The target is a polyketide cyclase from Actinomycetes.

Target sequence: MPPAFPSSGLPQLEAEIHVDASVEAVWSLLSDLRAMSSRSPETVRMFISDAPQVGTKGINVNRKGAVVWPTTTKVTRWKPPSDDGTAALAFWVGPTNVEWSYELSSVDGGTRVVERRSPLRRANLSVRLASKWFMGGAENHDVELVDGMRRTLAALKADAERR

Starting minibinder sequence: GMTKKGKKKKRKKKLRMMILRLKAWFAFMREGFFAAIDLLKEMIKADPNNKQSKELKELIPVLIKTYKKLTKSYKKQLASLRKKLAQ

Predicted structure:
């Protein structure tokens, strides 16, 4: 069965948190992409430049049991903190063709962080059919993803607020 | 109740769907492996003196070996499903 994308207009998954730290402090943690990737239980290693910018590509090596497989990353937005108190970064992950994004804004002396996972757009048939296979059941998978997103944001908050 | 001919038709439809899903899965994995290997070669060429270049070079044969094992498993599973479909 093909996945519901694009016919479903699958919703963007979103989570947010308030961090009692500056946008610059939160950015320094988020922009360390290798550290961010290590939070995935399946990621063994990430190879990417220490100085990412739009277009920078990286490779993740993943393992589950005896199975090893690669995924690729491409940076699609890289907006370090600016005078208006905002920052943003985003990256595309292949071959699943999802985009992860983080938007930061200065609020009440801290930082509002919005994490988004954007579903596949115009994926070819093989990717659309395989996406359900990797994601499991649609309803339970979305709940697990949002819970994972919230755990990532909570860990980021803890790290940023710990000096 | 479903007839004997109806049960056989439904079973064959299920097997054809399993074959389609297996083919789609393998096409997905193949795209991932080839994209990663191509990117590794690009990264090594762009910065051959990078500290990580030794690790990147060593990863290529690991990915090729893994892909070959995956291909063998895929072909075996596909043959098994096609045999069941012919019955």
């Amino acid at each position: 069965m093909p996945p519901a994308f694009p016919s479903s207009g699958l919703p963007q998954l979103e989570a947010e948190i308030h961090v009692d730290a500056s946008v610059e402090a939160v950015w320094s943690l988020l922009s360390d992409l290798r550290a961010m990737s290590s939070r995935s239980p399946e990621t063994v290693r990430m190879f990417i430049s220490d100085a990412p910018q739009v277009g920078t590509k990286g490779i993740n090596v993943n393992r589950k049991g005896a199975v090893v497989w690669p995924t690729t990353t491409k940076v699609t937005r890289w907006k370090p903190p600016s005078d208006d108190g905002t920052a943003a970064l985003a990256f595309w992950v292949g071959p699943t063709n999802v985009e992860w994004s983080y938007e930061l804004s200065s609020v009440d002396g801290g930082t509002r962080v919005v994490e988004r996972r954007s579903p596949l757009r115009r994926a070819n048939l093989s990717v659309r059919l395989a996406s359900k296979w990797f994601m499991g059941g649609a309803e339970n998978h979305d709940v697990e993803l949002v819970d994972g997103m919230r755990r990532t944001l909570a860990a980021l908050k803890a790290d940023a607020e710990r000096r | 109740g479903m007839t004997k001919k109806g049960k056989k038709k439904k079973r064959k439809k299920k097997l054809r769907m399993m074959i389609l899903r297996l083919k789609a899965w393998f096409a997905f994995m193949r795209e991932g492996f080839f994209a990663a290997i191509d990117l590794l070669k690009e990264m090594i060429k762009a910065d051959p003196n990078n500290k990580q270049s030794k690790e990147l070079k060593e990863l290529i044969p690991v990915l090729i070996k893994t892909y070959k094992k995956l291909t063998k498993s895929y072909k075996k599973q596909l043959a098994s499903l096609r045999k069941k479909l012919a019955q």

All structures and binding effects described here are computed, not measured.

Step 1, arginine 21 to alanine in the binder, strengthens predicted binding to the target. Arg21, on the binder's first helix, lies against target Trp133. Alanine keeps that contact, and binder Met18 now reaches the same ring. Removing a long, charged side chain probably lets the helix settle more comfortably against this aromatic patch. The variant becomes the incumbent, the best design so far and the base for further mutations.

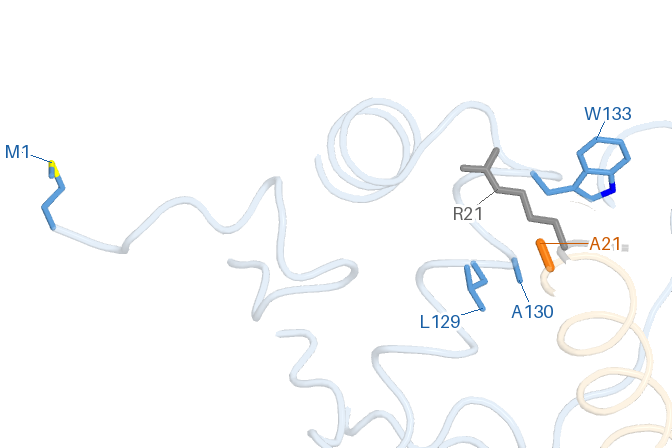
Arginine 21 to alanine, with the old side chain in gray, the new one in orange, and target residues including Leu129, Ala130 and Trp133 in blue. Each close-up shows one of several predicted models, with close polar atoms joined by dashes; some don't hold up in repeat predictions, and the text doesn't count them.

Once step 2 introduces glycine 32 to alanine, alanine 36 to glutamate and leucine 59 to isoleucine, the modelled interaction weakens sharply. In the incumbent, Gly32 grazes target Pro70 and Pro95, Ala36 rests on Pro70, and Leu59, on the second helix, meets target Phe47 and Val61. The variant cannot be placed reliably on the target, so its contacts are unknown. A charged glutamate crowding Pro70 is a plausible cause, but the three mutations are not separated. All are dropped.

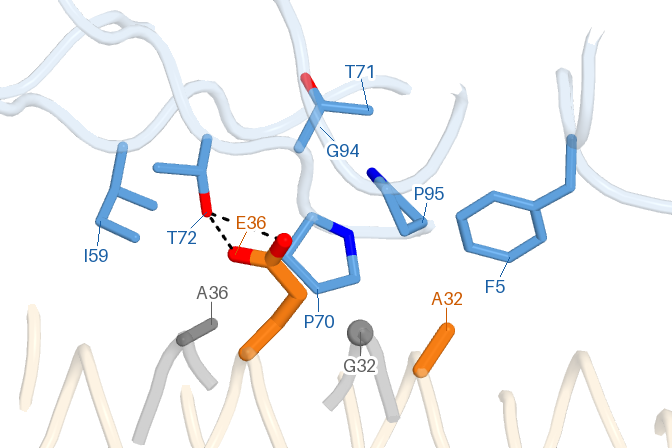
Alanine 36 to glutamate and glycine 32 to alanine, near target Ile59, Pro70, Thr72 and Pro95.

When you change leucine 40 to alanine in step 3, predicted affinity rises. Leu40, on the first helix, presses against target Ile59, which alanine only brushes. Meanwhile binder Gln52 gains a hydrogen bond to the backbone of target Ile48. The smaller residue may allow neighboring parts of the binder to seat better. Ala40 joins Ala21 in the incumbent.

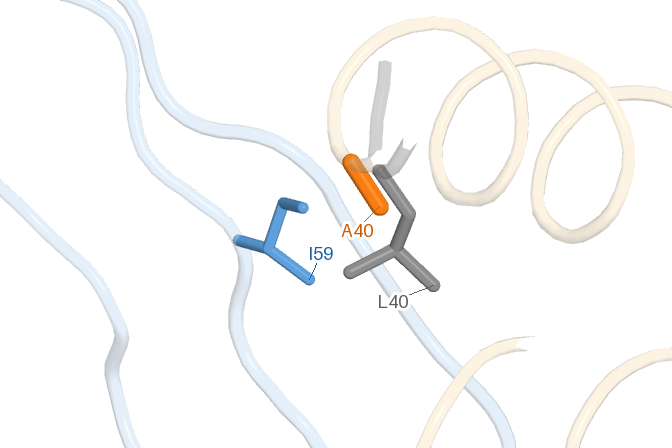
Leucine 40 to alanine, beside target Ile59.

Step 4, threonine 66 to glutamate on the second helix, leaves predicted binding about as it is. Threonine hardly reaches target Val68, whereas glutamate lies against it, presumably through the nonpolar part of its longer side chain. The closer contact brings no clear benefit, and the incumbent keeps Thr66.

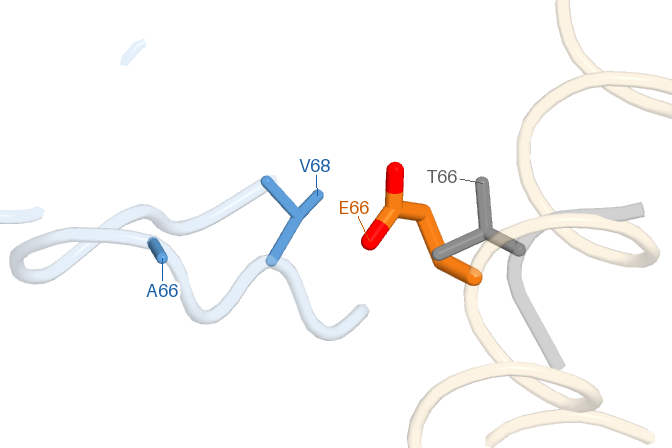
Threonine 66 to glutamate, beside target Ala66 and Val68.

Once phenylalanine 28 to tryptophan is introduced in step 5, the computed interaction persists essentially unaltered. Phe28, on the first helix, contacts target Pro6, Pro95 and Thr96, and tryptophan retains the latter two. A larger ring appears to fit without offering anything extra, so it is not adopted.

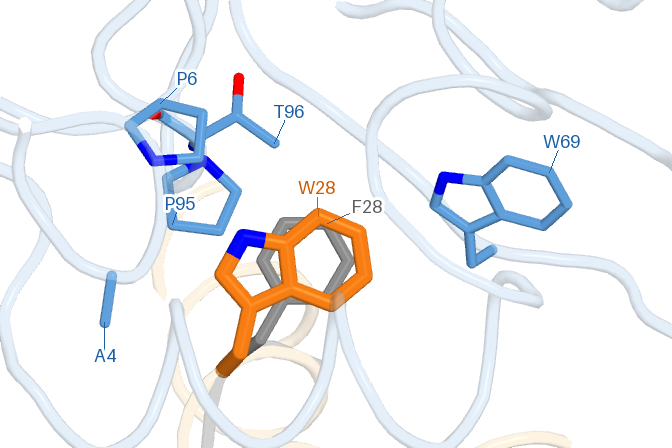
Phenylalanine 28 to tryptophan, with target Pro6, Trp69, Pro95 and Thr96.

When you change threonine 66 to phenylalanine in step 6, predicted affinity holds. The ring makes fuller contact with target Val68 than threonine does. Elsewhere, binder Met17 gains contact with target Trp133, while binder Glu55 leaves target Phe47. Neither an acidic nor an aromatic residue against Val68 is enough alone, and the incumbent stands.

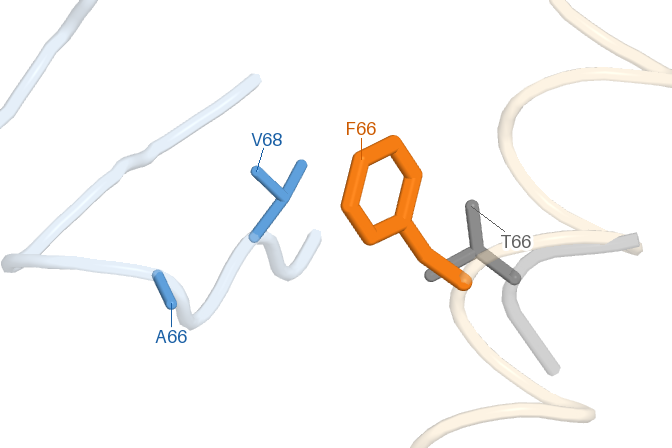
Threonine 66 to phenylalanine, beside target Ala66 and Val68.

Step 7, alanine 21 to glycine, makes little difference to predicted binding. Ala21 nestles against target Ala130, Trp133 and Phe134, while glycine only skims Leu129, Ala130 and Phe134. This suggests that the gain in step 1 owes more to removing arginine than to the contacts of alanine's methyl group. Ala21 stays.

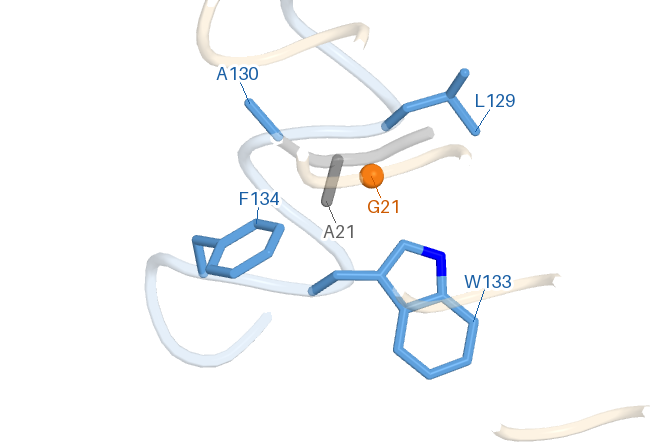
Alanine 21 to glycine, with target Leu129, Ala130, Trp133 and Phe134.

Once step 8 introduces leucine 20 to glutamine, methionine 29 to leucine and leucine 39 to tyrosine, all on the first helix, the modelled interaction remains much the same. Position 20 stays at the fringe near target Leu129, and Leu29 preserves methionine's nonpolar contact with target Trp69. Tyr39 keeps target Lys57, Ile59 and Thr72 but loses Gly58. Binder Glu42 gains a salt bridge to Lys57, and binder Glu55 loses contact with target Phe47. The effects may be small or may cancel, and no mutation is kept.

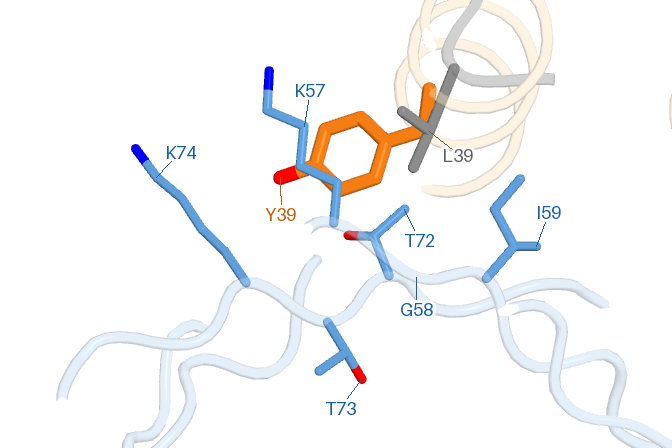
Leucine 39 to tyrosine, with target Lys57, Gly58, Ile59 and Thr72.

When you change glutamate 31 to glutamine in step 9, expected affinity stays level. Both side chains rest on target Pro95 from the first helix, so the negative charge seems unnecessary there. Binder Met17 again picks up target Trp133 without evident benefit. The incumbent retains Glu31.

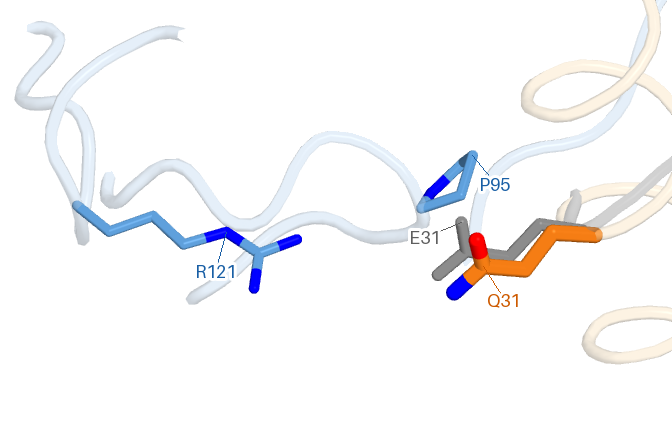
Glutamate 31 to glutamine, with target Pro95 and Arg121.

Step 10, phenylalanine 28 to threonine, leaves computed binding roughly where it is. The ring's packing against target Pro6, Pro95 and Thr96 gives way to glancing contacts with Phe5, Pro95, Thr96 and Val127. Although Phe28 looks well engaged, it apparently contributes little that a small polar residue cannot match. The incumbent is unchanged.

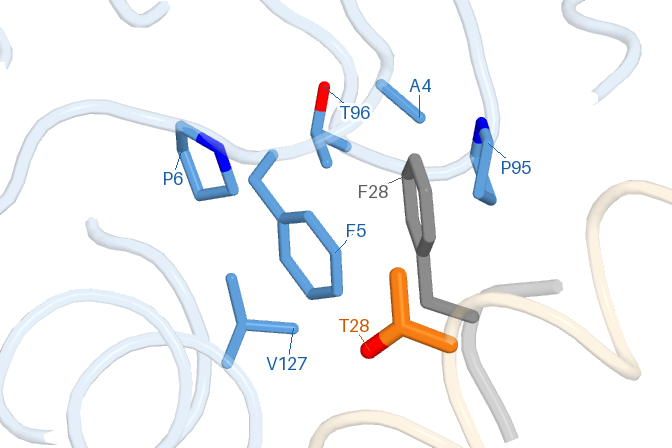
Phenylalanine 28 to threonine, with target Phe5, Pro6, Pro95, Thr96 and Val127.

Once step 11 introduces phenylalanine 28 to tyrosine, glutamate 31 to serine and leucine 63 to lysine, the predicted interaction weakens. Tyr28 keeps the old ring's contacts and adds target Phe5, while Ser31 scarcely reaches target Pro95. On the second helix, Lys63 gives up leucine's contact with target Pro70 and only grazes Val61 and Val68, and binder Leu59 loses Val61. Placing a charge on this nonpolar surface is the likeliest cause, though the lysine is not tested alone. The set is discarded.

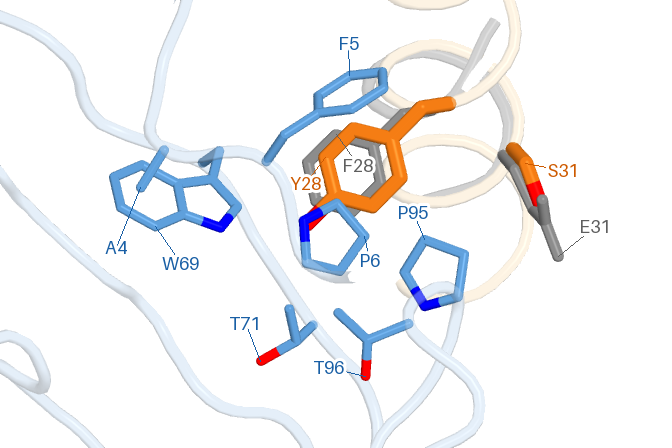
Phenylalanine 28 to tyrosine and glutamate 31 to serine, with target Phe5, Pro6, Pro95 and Thr96.

When you combine alanine 24 to phenylalanine, tryptophan 25 to tyrosine and phenylalanine 28 to aspartate in step 12, predicted affinity holds. Position 24 lies against target Ser126 either way. Tyr25 trades tryptophan's contacts with target Pro3 and Phe5 for a light touch on Ser126, and Asp28 only skirts target Pro95, Ala123 and Ser126. The first helix's contacts with the target's N-terminal segment thus look dispensable, unless Phe24 compensates. The incumbent stands.

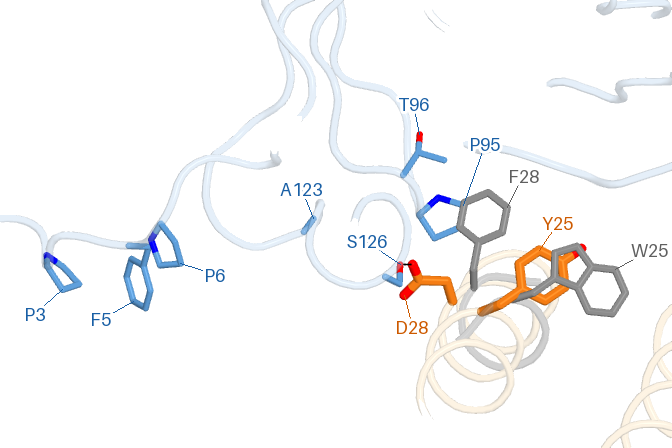
Tryptophan 25 to tyrosine and phenylalanine 28 to aspartate, with target Pro3, Phe5, Pro95 and Ser126.

Step 13, leucine 39 to threonine, has no clear effect on predicted binding. Threonine retains target Lys57 and Ile59 but loses Gly58 and Thr72, while binder Glu42 forms a salt bridge with Lys57. The bridge may offset the lost packing, or the site may simply accept a range of sizes. Leu39 is retained.

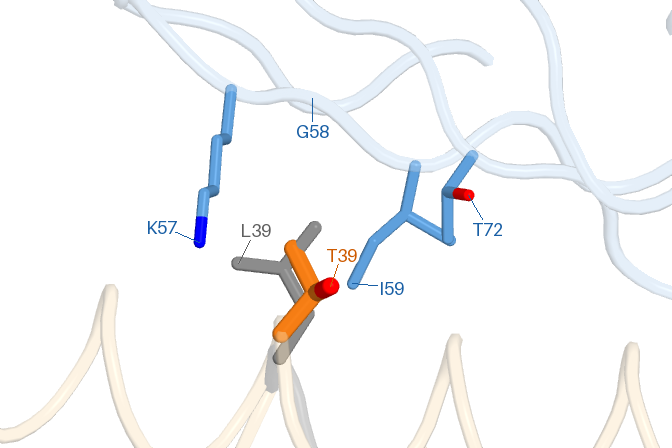
Leucine 39 to threonine, with target Lys57, Gly58, Ile59 and Thr72.

Once glutamate 42 to lysine is introduced in step 14, the modelled interaction is practically unaltered. Neither residue makes a lasting target contact from this first-helix position. Glu42 pairs with target Lys57 in some variants, but tolerance of a reversed charge suggests that the incumbent does not depend on that pairing. The mutation is not kept.

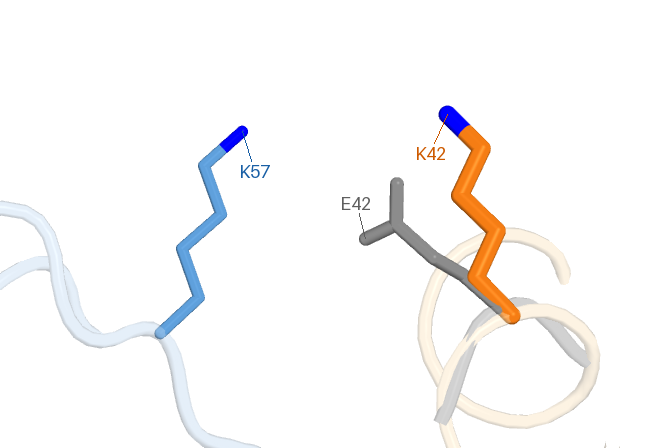
Glutamate 42 to lysine, with target Lys57.

When you change glycine 32 to serine in step 15, computed affinity stays about the same. Glycine sits just within reach of target Pro70 and Pro95, and serine settles against Pro95. There seems to be room for a small side chain, which makes Ala32 a less likely explanation for step 2. The incumbent keeps Gly32.

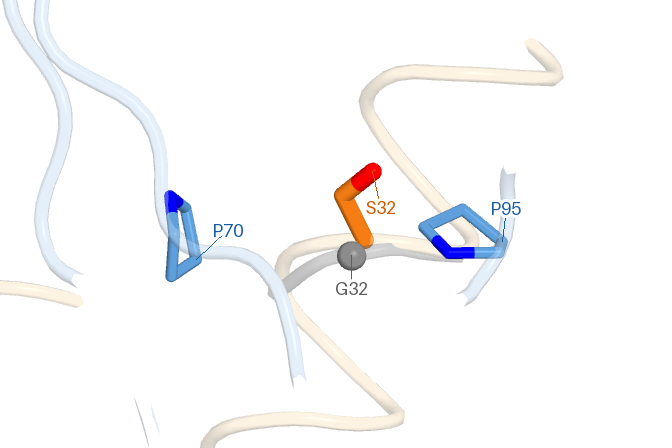
Glycine 32 to serine, with target Pro70 and Pro95.

Step 16, phenylalanine 28 to glutamate together with glutamine 52 to leucine and threonine 66 to glutamate, strengthens predicted binding. Glu28 retains only target Pro95, and Glu66 meets target Val68. On the second helix, Leu52 keeps target Phe47 and replaces glutamine's hydrogen bond to the Ile48 backbone with nonpolar packing against that residue. Binder Trp25 gains target Ala130 and Ser131, and binder Ala21 gains target Ser126. In exchange, binder Leu39 loses target Gly58, and binder Met43 loses target Phe47 and Ile59.

Leucine's fit to a hydrophobic patch and the new seating of Trp25 are both plausible sources of the gain. Glu66 alone is neutral in step 4, but the other two mutations are not isolated, so the credit belongs to the combination. All three enter the incumbent.

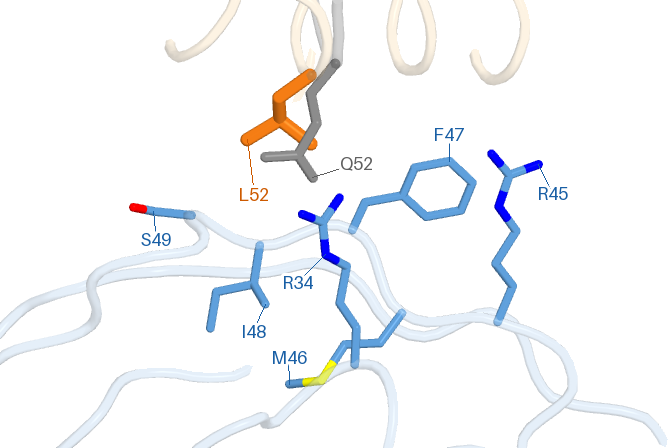
Glutamine 52 to leucine, with target Arg45, Phe47, Ile48 and Ser49.

Once leucine 81 to isoleucine is introduced in step 17, the predicted interaction persists at about the same strength. Leu81, near the end of the second helix, touches target Trp133, whereas isoleucine makes no consistent contact. The loss may matter little because the first helix also covers that ring. Leu81 stays.

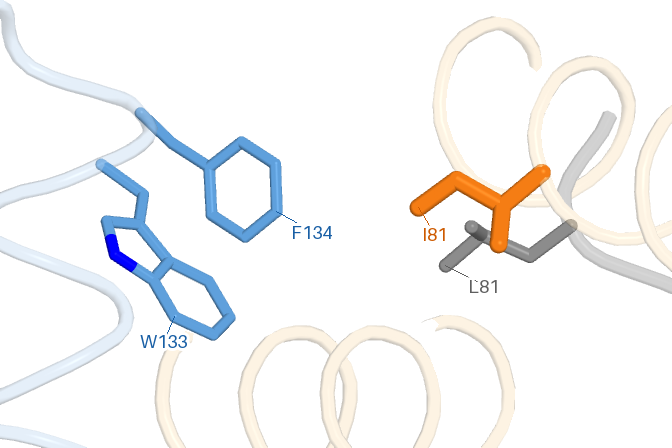
Leucine 81 to isoleucine, with target Trp133 and Phe134.

When you change glutamate 31 to glutamine in step 18, now with Glu28 one helical turn away, predicted affinity again holds. Either residue rests on target Pro95, consistent with a contact that is indifferent to this charge. The incumbent keeps Glu31.

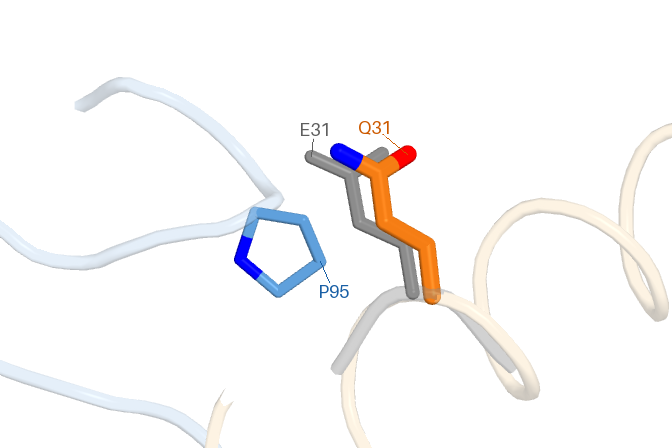
Glutamate 31 to glutamine, beside target Pro95.

The best design overall is the incumbent from step 16, which differs from the start by Ala21, Glu28, Ala40, Leu52 and Glu66. Its predicted binding is far better than that of the starting design, and its interface is modelled with confidence.

Final sequence: GMTKKGKKKKRKKKLRMMILALKAWFAEMREGFFAAIDLAKEMIKADPNNKLSKELKELIPVLIKEYKKLTKSYKKQLASLRKKLAQ

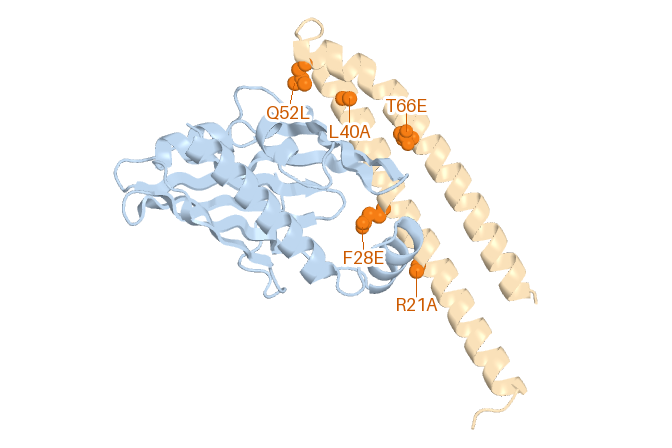
The final complex, with the target in pale blue, the binder in pale orange, and side chains that differ from the start as orange spheres.

The predictions favor a binder that covers three largely nonpolar patches on this target. At the target's helix, binder Trp25 spans Val127, Ala130, Ser131, Phe134 and Met135, while binder Met18, Leu22, Leu70, Gln77 and Leu81 gather around Trp133 and Phe134. On the strand carrying target Trp69 and Pro70, the contacts come from binder Met29, Phe33, Ala36 and Leu63. Around target Phe47 sit binder Leu52, Leu56 and Leu59, with binder Glu55 forming salt bridges to target Arg34 and Arg45. Several of these positions are never varied, so their importance is inferred from contacts alone.

Small side chains are favored at binder positions 21 and 40, where the two single-mutation gains occur. Leucine at 52 is favored in company with Glu28 and Glu66. Position 28 accepts aromatic, polar and acidic residues in the settings tried, and positions 31, 39, 42 and 66 also leave some freedom, though an extra contact or salt bridge there is no guarantee of improvement. The predictions argue against arginine at 21 and leucine at 40. More tentatively, because the evidence comes from combined mutations, they favor keeping charge away from target Pro70, with a small nonpolar residue at binder position 36 and a hydrophobic one at 63.